# Mutating a nanobody against a Roadblock/LAMTOR2 domain

The target was a Roadblock/LAMTOR2 domain-containing protein from Aquificota, possibly one domain of a longer chain. The site comprised its N-terminus, the start of its first helix and a neighbouring hydrophobic patch, with acidic residues around the edge.

Target sequence: MLTPETLEKLVKEFKDIVRTNNLDGLILADVEGLPICSYFQEDMDEETLASAGAAIFSAGLMTVSDAKKRGLDQVVLHSPDGYIIYTQISEDYVLGLISPEDSKLGILRMVIKKVSDIVRELDA

Starting nanobody: EVQLVESGGGLVQPGRSLTLSCAASGFTNSFDFSGWYRQAPGKQRELVAAINPRRTRSADSVKGRFTISRDNAKNSIYLQMNSLRPEDTALYYCAAVNYARKRVYWGQGTQVTVSS

Predicted starting complex, target first:
């Protein structure tokens, strides 16, 4: 369960990971779109990114089910200026990663796994 | 303003039970996280039990003995403390979080003393 103490640790982890990997930001929301924790290099709308991320992932889940797939790993929004990647952590959370255009998707997947593992450990 | 007020502390004998209450005022929405912390003299404050809309957790030291619950109609959380031990002697605080407001709220504490 994410307590005040584990949220403080999580914000610090988000900041370190964003800076170390040259990301634009990280955001954690619940599956209903309520923002929980974020760190952005620039001023971004946390509430909009959280609610949109939850809605986008939910629509993706419906789409893969209709297409007879067993689940959804992630949704990748590719802009000329970079990527926004949404993924689910457990049944409770949606993680959003925002990166510049020069990022490699393989590296971003490794960063997502690292962040997801940290969230799962702090939520335990 | 938002205030959390604990009650229900006191002096009890080992093996007995006690129920702590924490009433929230000045805030009508549910909290995203609520919890009970305790601090004994000379020790760090530790989380004892926590609740959110989906589940509850208890610290290993009190697992099976303490149970947290919530009454949304009364805007209150409770700690049922069973099989109390002298080690449970501490000042007990409730805490609550609203993620959207970026605020952590604390009560002032209620003393629980377990001795013969």
């Amino acid at each position: 369960m994410l307590t005040p103490e584990t949220l403080e640790k999580l914000v610090k982890e988000f900041k370190d990971i964003v800076r170390t990997n040259n990301l634009d930001g990280l955001i954690l929301a619940d599956v209903e779109g309520l923002p929980i924790c974020s760190y952005f290099q620039e001023d971004m709308d946390e509430e909009t990114l959280a609610s949109a991320g939850a809605a986008i992932f939910s629509a993706g889940l419906m789409t893969v089910s209709d297409a007879k797939k067993r689940g959804l790993d992630q949704v990748v929004l590719h802009s000329p200026d970079g990527y926004i990647i949404y993924t689910q952590i457990s049944e409770d959370y949606v993680l959003g990663l925002i990166s510049p255009e020069d990022s490699k998707l393989g590296i971003l997947r490794m960063v997502i796994k690292k962040v997801s593992d940290i969230v799962r450990e702090l939520d335990a | 303003e938002v205030q959390l007020v604990e009650s229900g502390g006191g002096l009890v004998q080992p093996g007995r039970s006690l129920t702590l209450s924490c009433a929230a005022s000045g805030f009508t929405n549910s909290f995203d996280f609520s919890g009970w912390y305790r601090q004994a003299p000379g020790k760090q404050r530790e989380l004892v039990a926590a609740i959110n809309p989906r589940r509850t957790r208890s610290a290993d030291s009190v697992k099976g003995r303490f149970t947290i619950s919530r009454d949304n109609a009364k805007n209150s959380i409770y700690l049922q403390m069973n099989s109390l031990r002298p080690e449970d002697t501490a000042l007990y605080y409730c805490a609550a979080v609203n993620y959207a407001r970026k605020r952590v709220y604390w009560g002032q504490g209620t003393q629980v003393t377990v001795s013969s």

All structures and effects described here came from prediction, and real binding may differ. Residues are numbered sequentially along each chain, without an antibody numbering scheme.

Initially, binder A50, N52, R55 and R57 in CDR2 surrounded target M1, while F33 in CDR1 lay against target M1, T3 and P4. In CDR3, V97 and V104 covered target P4, and Y99 reached target L7 and I36. Binder R54, R55 and K102 formed salt bridges to the acidic rim, and framework Y37 hydrogen-bonded to target E5. Each mutant was compared with its parent, the best design up to that point.

## A50I, Y99I and K102Y

Combining A50I, Y99I and K102Y was predicted to diminish binding greatly. The mutations removed the aromatic ring against target L7 and I36 and the charge paired with target E46, while adding bulk beside target M1. The mutant could not be placed reliably, so its own contacts were unknown.

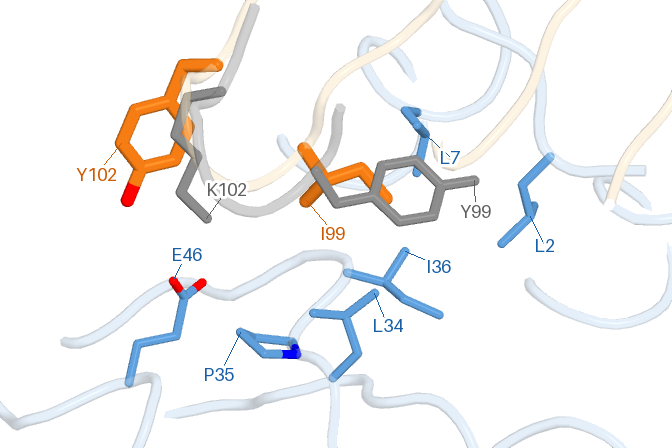
Y99I and K102Y are overlaid on the parent's pose, with old side chains gray, new ones orange and target residues, including L7, I36 and E46, blue. Here and below, any dashes link polar atoms that lie close in one sampled model; some don't hold up in repeat predictions, and the text doesn't count them.

## N52R, R57K and V104S

The N52R, R57K and V104S mutant was a much poorer predicted binder, with no dependable pose. Binder N52 and R57 had rested against target M1, and V104 against target P4. A polar serine may have been a poor partner for that nonpolar proline ring.

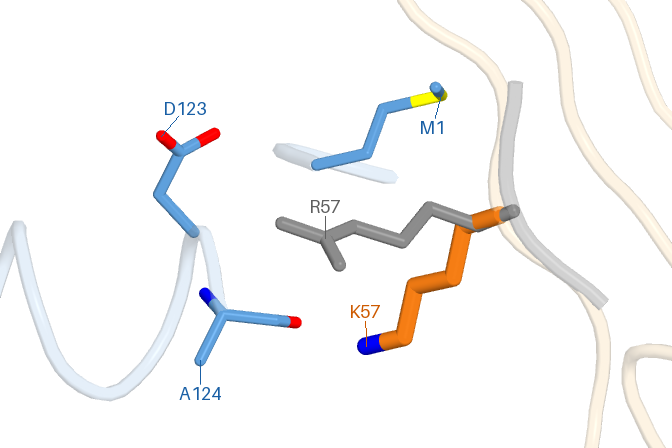
R57K is overlaid on the parent's pose near target M1, D123 and A124.

## F33Y and N52D

Predicted binding was weaker with F33Y and N52D. Both original side chains had touched target M1, and a new hydroxyl and carboxylate could have been costly to bury there, although the mutant's geometry was too uncertain to confirm this.

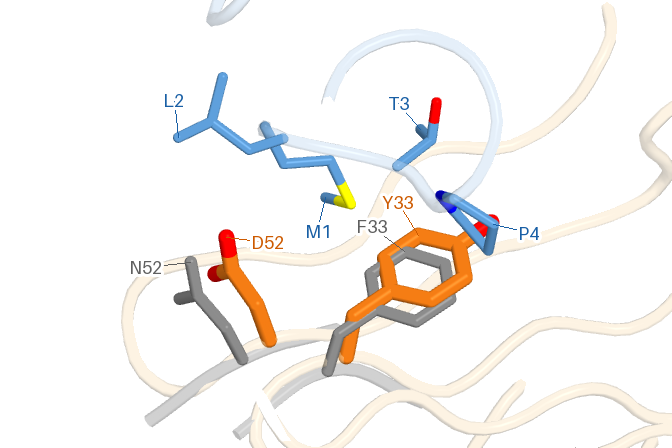
F33Y and N52D appear beside target M1 through P4.

## F33W, R57Y and Y99L

Together, F33W, R57Y and Y99L were predicted to destabilize the complex severely, and no clear pose emerged. Tryptophan may have crowded the target's N-terminus, tyrosine replaced a flexible arginine against target M1, and leucine lacked the ring that had covered target L7 and I36.

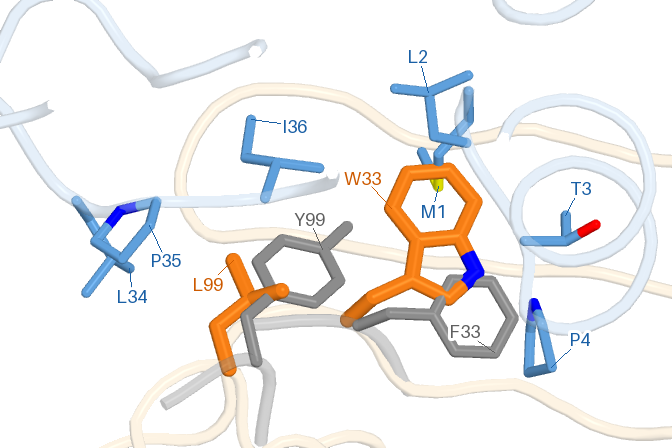
Y99L and F33W are overlaid on the parent's pose near target M1, P4 and I36.

## F33L, Y99V and K102N

With F33L, Y99V and K102N, predicted binding was much weaker. Smaller aliphatic groups replaced the rings facing target P4 and I36, and asparagine could not supply the salt bridge to target E46. Lost packing and charge were plausible causes, but the mutant's placement was unresolved.

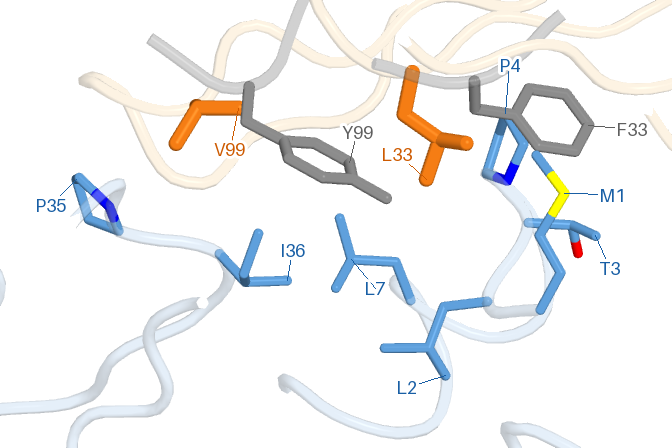
F33L and Y99V are shown with target M1, P4, L7 and I36.

## N52V and V104W

Pairing N52V with V104W gave a far poorer predicted binder. Valine removed the amide beside target M1, and tryptophan may have been too large for the place against target P4. There was no trustworthy pose in which to check either change.

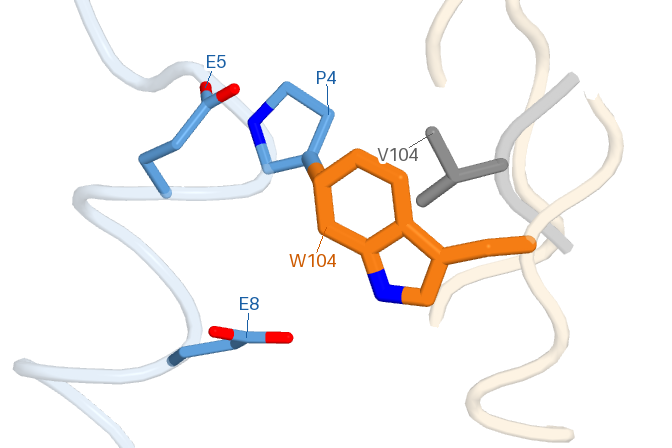
V104W is shown beside target P4, E5 and E8.

## N52Y and V104A

N52Y with V104A was predicted to diminish binding sharply. The side chain against target M1 grew while the one against target P4 shrank. With the mutant's orientation uncertain, the contacts did not explain the loss.

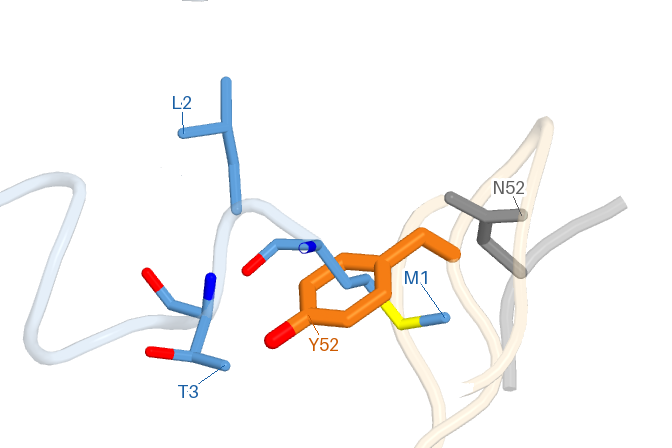
N52Y is overlaid on the parent's pose beside target M1, L2 and T3.

## D32N and N52R

The D32N and N52R mutant was a poorer predicted binder and lacked a reliable pose. Binder D32 had only grazed target L34, whereas N52 had packed against target M1. Arginine at position 52 had now appeared in two weaker mutants, suggesting a poor fit, though it was never tested alone.

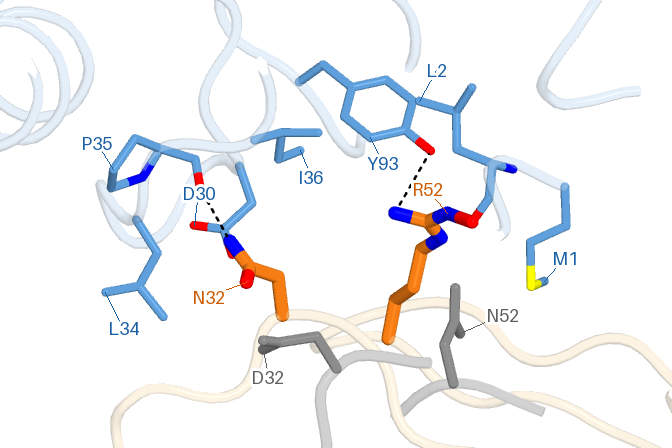
N52R and D32N appear with target M1, L2, L34 and P35.

## I51M, R54I and Y99K

I51M, R54I and Y99K were predicted to destabilize the complex, leaving its arrangement unclear. Binder I51 had hardly reached target M1. The likelier costs were losing the salt bridge from R54 to target D92 and offering a charged lysine to hydrophobic target L7 and I36.

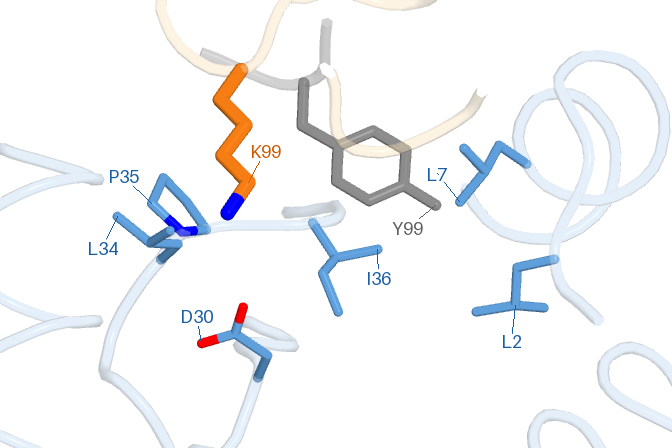
Y99K is shown near target L2, L7, L34 and I36.

## N52P, R55Y and Y99R

Predicted binding was far weaker after N52P, R55Y and Y99R, and new contacts could not be assigned. Tyrosine could not replace the salt bridges from binder R55 to target D92 and D123, while arginine brought charge to the position facing target L7 and I36. Proline may also have distorted CDR2 beside target M1. The starting design remained the parent.

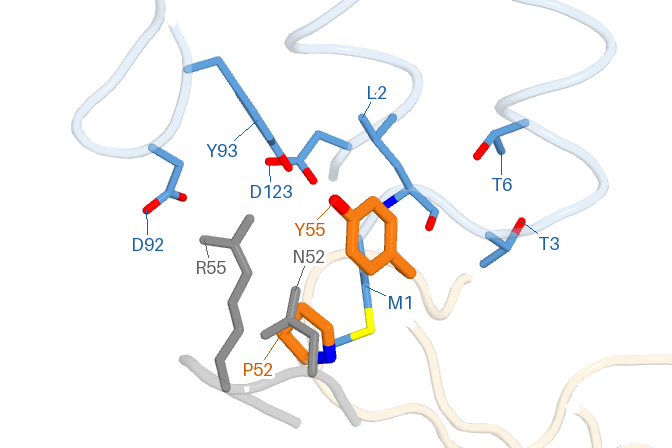
R55Y and N52P are overlaid on the parent's pose near target M1, D92 and D123.

## V97L and A100R

V97L and A100R were predicted to boost binding, and this mutant became the parent. Leucine kept valine's contact with target P4 and extended to L7. Where alanine had only brushed target L34, arginine packed against it and formed a salt bridge with target E47. Either the longer hydrophobic reach or the charge pairing could have helped.

Elsewhere, binder R54 gained a hydrogen bond to target Y93. Binder Y99 picked up target L34 but lost its hydrogen bond to the backbone of target L2, which was apparently dispensable.

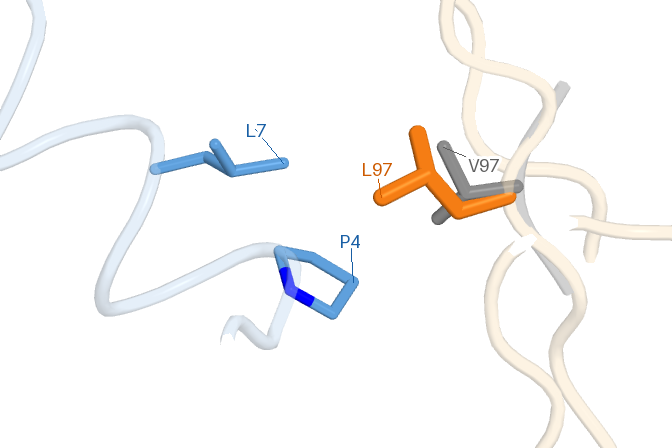
V97L is shown with target P4 and L7.

## R57V, Y99V and V104W

Adding R57V, Y99V and V104W produced a much poorer predicted binder with no settled pose. Valine could not reproduce the hydrogen bond from binder R57 to the backbone of target A124, and probably could not span target L7, L34 and I36 as Y99 had. Tryptophan may again have crowded target P4.

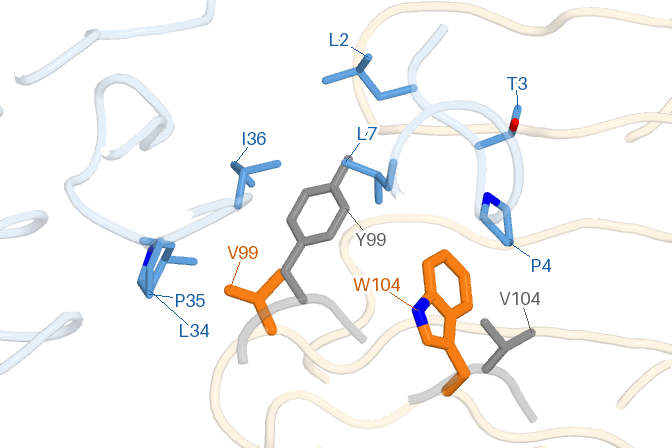
Y99V and V104W appear near target P4, L7, L34 and I36.

## L97F, K102R and V104A

L97F, K102R and V104A were predicted to stabilize the complex greatly, and all three were carried forward. Leucine had touched target P4 and L7; phenylalanine also reached E8 and V11, further along the same helix. Arginine retained lysine's salt bridge to target E46, packed on target V11 and hydrogen-bonded to the backbone and side chain of target S38, as its several donor groups allowed. Alanine stayed against target P4 and added packing and a backbone hydrogen bond to target E8, perhaps because a smaller side chain let the loop approach.

The pose also shifted, taking binder F33 from target M1, T3 and P4 to L2, L7 and I36. No single mutation could be given the credit.

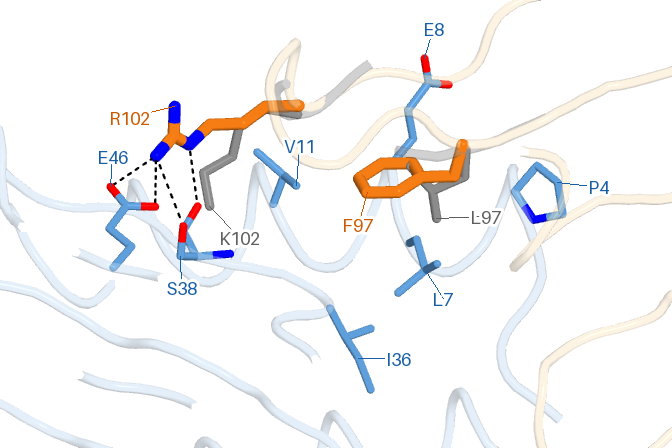
L97F and K102R are shown, with parent and mutant superposed, near target L7, V11, S38 and E46.

## R54D, Y99T and R103Y

Predicted binding became much weaker with R54D, Y99T and R103Y, and the mutant could not be positioned with confidence. Aspartate probably repelled target D92, the arginine's former partner. Threonine was likely too short to replace binder Y99, which by then lay along target P35 through S38 and hydrogen-bonded to target S38 and E46. Binder R103 had scarcely met target E8.

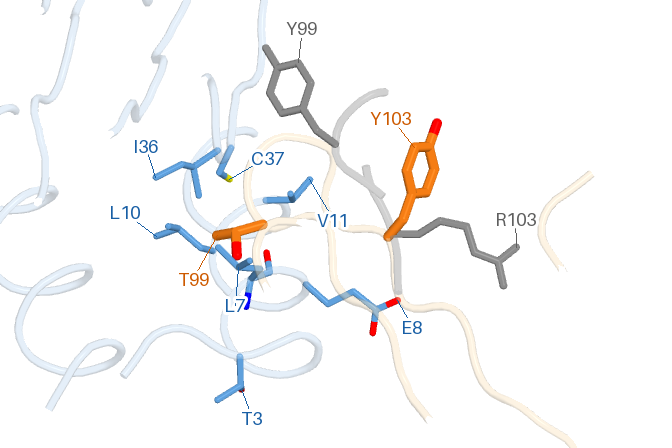
Y99T and R103Y are overlaid on the parent's pose near target E8, V11 and I36.

## F33V, Y99F and R103K

F33V, Y99F and R103K left predicted binding about the same, so the parent was retained. Valine packed on target T3, P4 and L7 instead of L2, L7 and I36, and lysine, like arginine, only skimmed target E8. Binder F99 lost tyrosine's hydrogen bonds but still lay along target P35 through S38 and also packed on target E46. The ring therefore seemed more important than its hydroxyl, although other changes, including new packing of binder L47 on target T3, could have masked a cost.

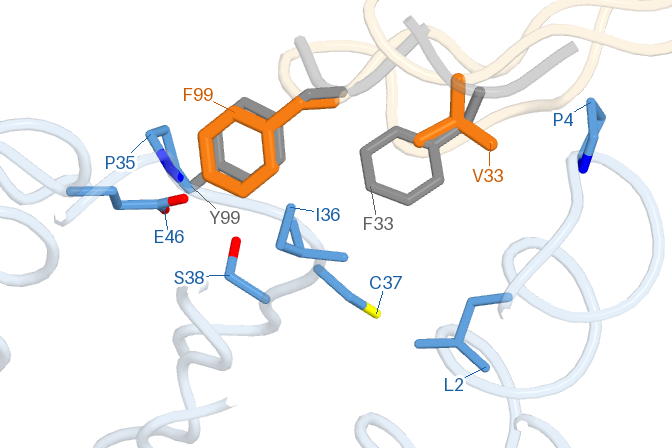
Y99F and F33V appear with target P4, I36, S38 and E46.

## D32N, F33V and S34M

The D32N, F33V and S34M mutant was a better predicted binder and became the parent. Aspartate had made only glancing contact with target L34, whereas asparagine hydrogen-bonded to the backbone of target P35. Its amide could donate to a carbonyl, and shedding a negative charge may also have suited this acidic site. Valine again exchanged target L2 and I36 for T3 and P4 while keeping L7. Methionine, like serine, hardly reached target P4, so its contacts suggested no role.

Binder L47, P53 and R54 gained packing on target T3, L34 and D30, respectively. In exchange, binder N52 lost a hydrogen bond to the backbone of target L2, and binder R54 and R55 lost packing on target D92 and M1.

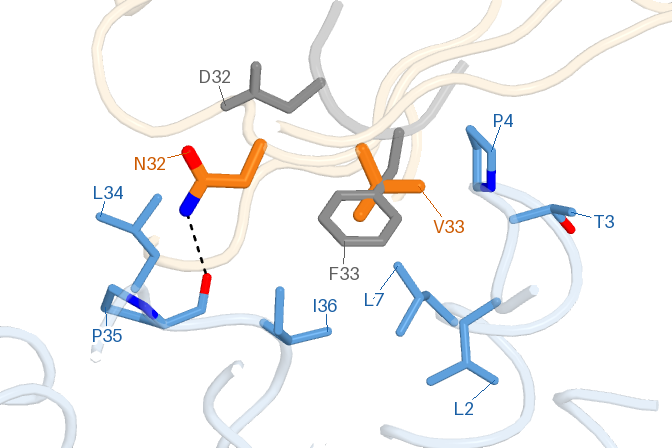
F33V and D32N are shown near target T3, P4, L7 and P35.

## G35N, R54K and R100S

G35N, R54K and R100S were predicted to diminish binding substantially. Lysine kept the salt bridge to target E32 but lost the one to D92, along with packing on target D30 and E32. Serine gave up the salt bridge to target E47. Asparagine packed on target P4, which glycine had merely approached, yet binder Y37 lost its hydrogen bonds to target T3 and E5. Both reduced charge pairing and a disturbed framework contact may have contributed.

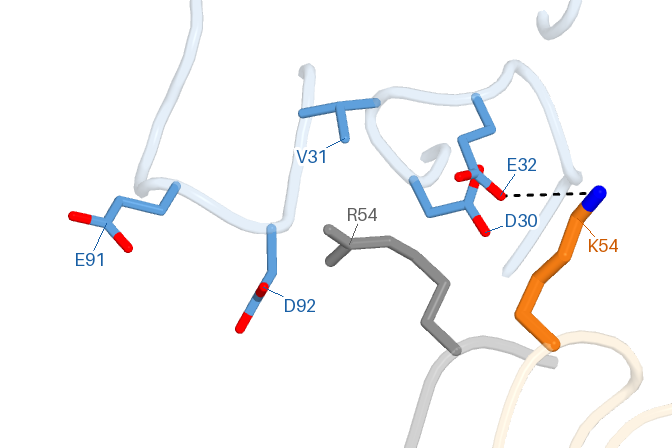
R54K appears among target D30, E32 and D92.

## V33W, F97L and R102K

With V33W, F97L and R102K, predicted binding was far weaker and the pose shifted. Leucine no longer reached target E8 and V11. Lysine paired with target E46 but lost arginine's contacts with target V11, S38 and Y39. Tryptophan left target L7, gaining target M1 and a hydrogen bond to the L2 backbone. The contacts resembled those of the starting design, suggesting that these positions together helped set the pose.

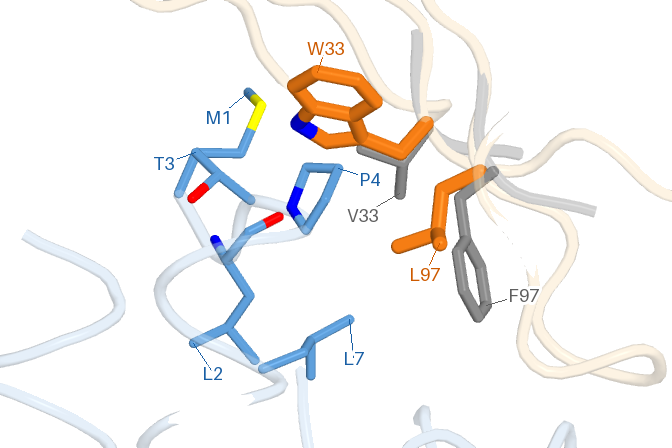
V33W and F97L are shown, with parent and mutant superposed, near target M1, P4 and L7.

## N52R, T56I and F97I

N52R, T56I and F97I were predicted to destabilize the complex markedly. In a shifted pose, binder R52 formed a salt bridge to target D123 in place of asparagine's packing on target M1. Neither isoleucine held a consistent contact. That probably mattered little for binder T56, which had only grazed target M1, but F97 had covered target P4, L7, E8 and V11, a surface that a shorter, branched side chain seemed unable to span.

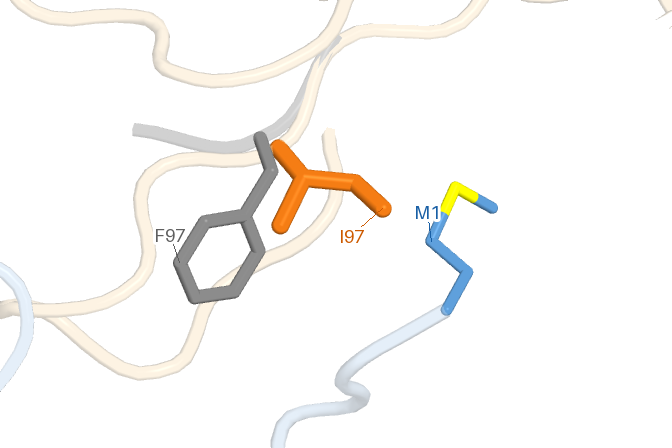
F97I is shown, with parent and mutant superposed, alongside target M1.

## The final design and what the target favored

The best design came from the D32N, F33V and S34M step and also carried V97F, A100R, K102R and V104A relative to the start. It was a far better predicted binder than the starting nanobody, with a confidently modelled interface.

Final sequence: EVQLVESGGGLVQPGRSLTLSCAASGFTNSFNVMGWYRQAPGKQRELVAAINPRRTRSADSVKGRFTISRDNAKNSIYLQMNSLRPEDTALYYCAAFNYRRRRAYWGQGTQVTVSS

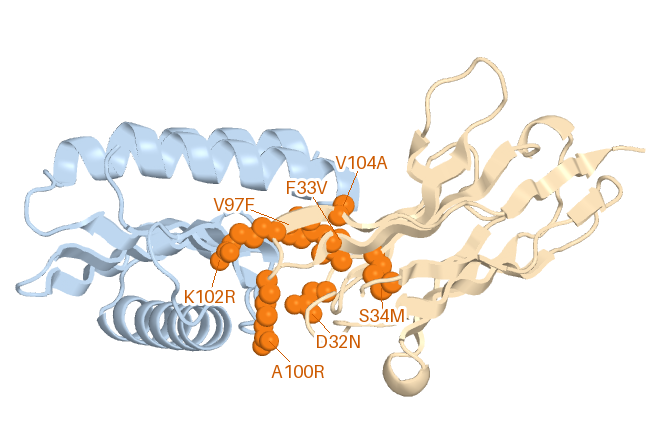
The whole final complex is shown with the target pale blue, the binder pale orange and side chains that differ from the start as orange spheres.

Because mutations always came in groups, preferences at individual positions remained inferences. The predictions favored aromatic rings in CDR3: binder F97 along target P4, L7, E8 and V11, and tyrosine or phenylalanine at binder position 99 near target P35. Compact nonpolar residues, binder V33 and A104, suited the space around target P4. Binder N32 and R102 supplied hydrogen bonds to the target backbone at P35 and S38, and framework Y37 engaged target T3 through E5. At the acidic rim, the predictions favored arginines, with binder R54, R55 and R100 collectively pairing with target E32, D92 and E47.

They disfavored combinations that removed the ring at binder position 97 or 99, put tryptophan at 33 or 104, replaced the rim arginines, or substituted binder N52 beside target M1.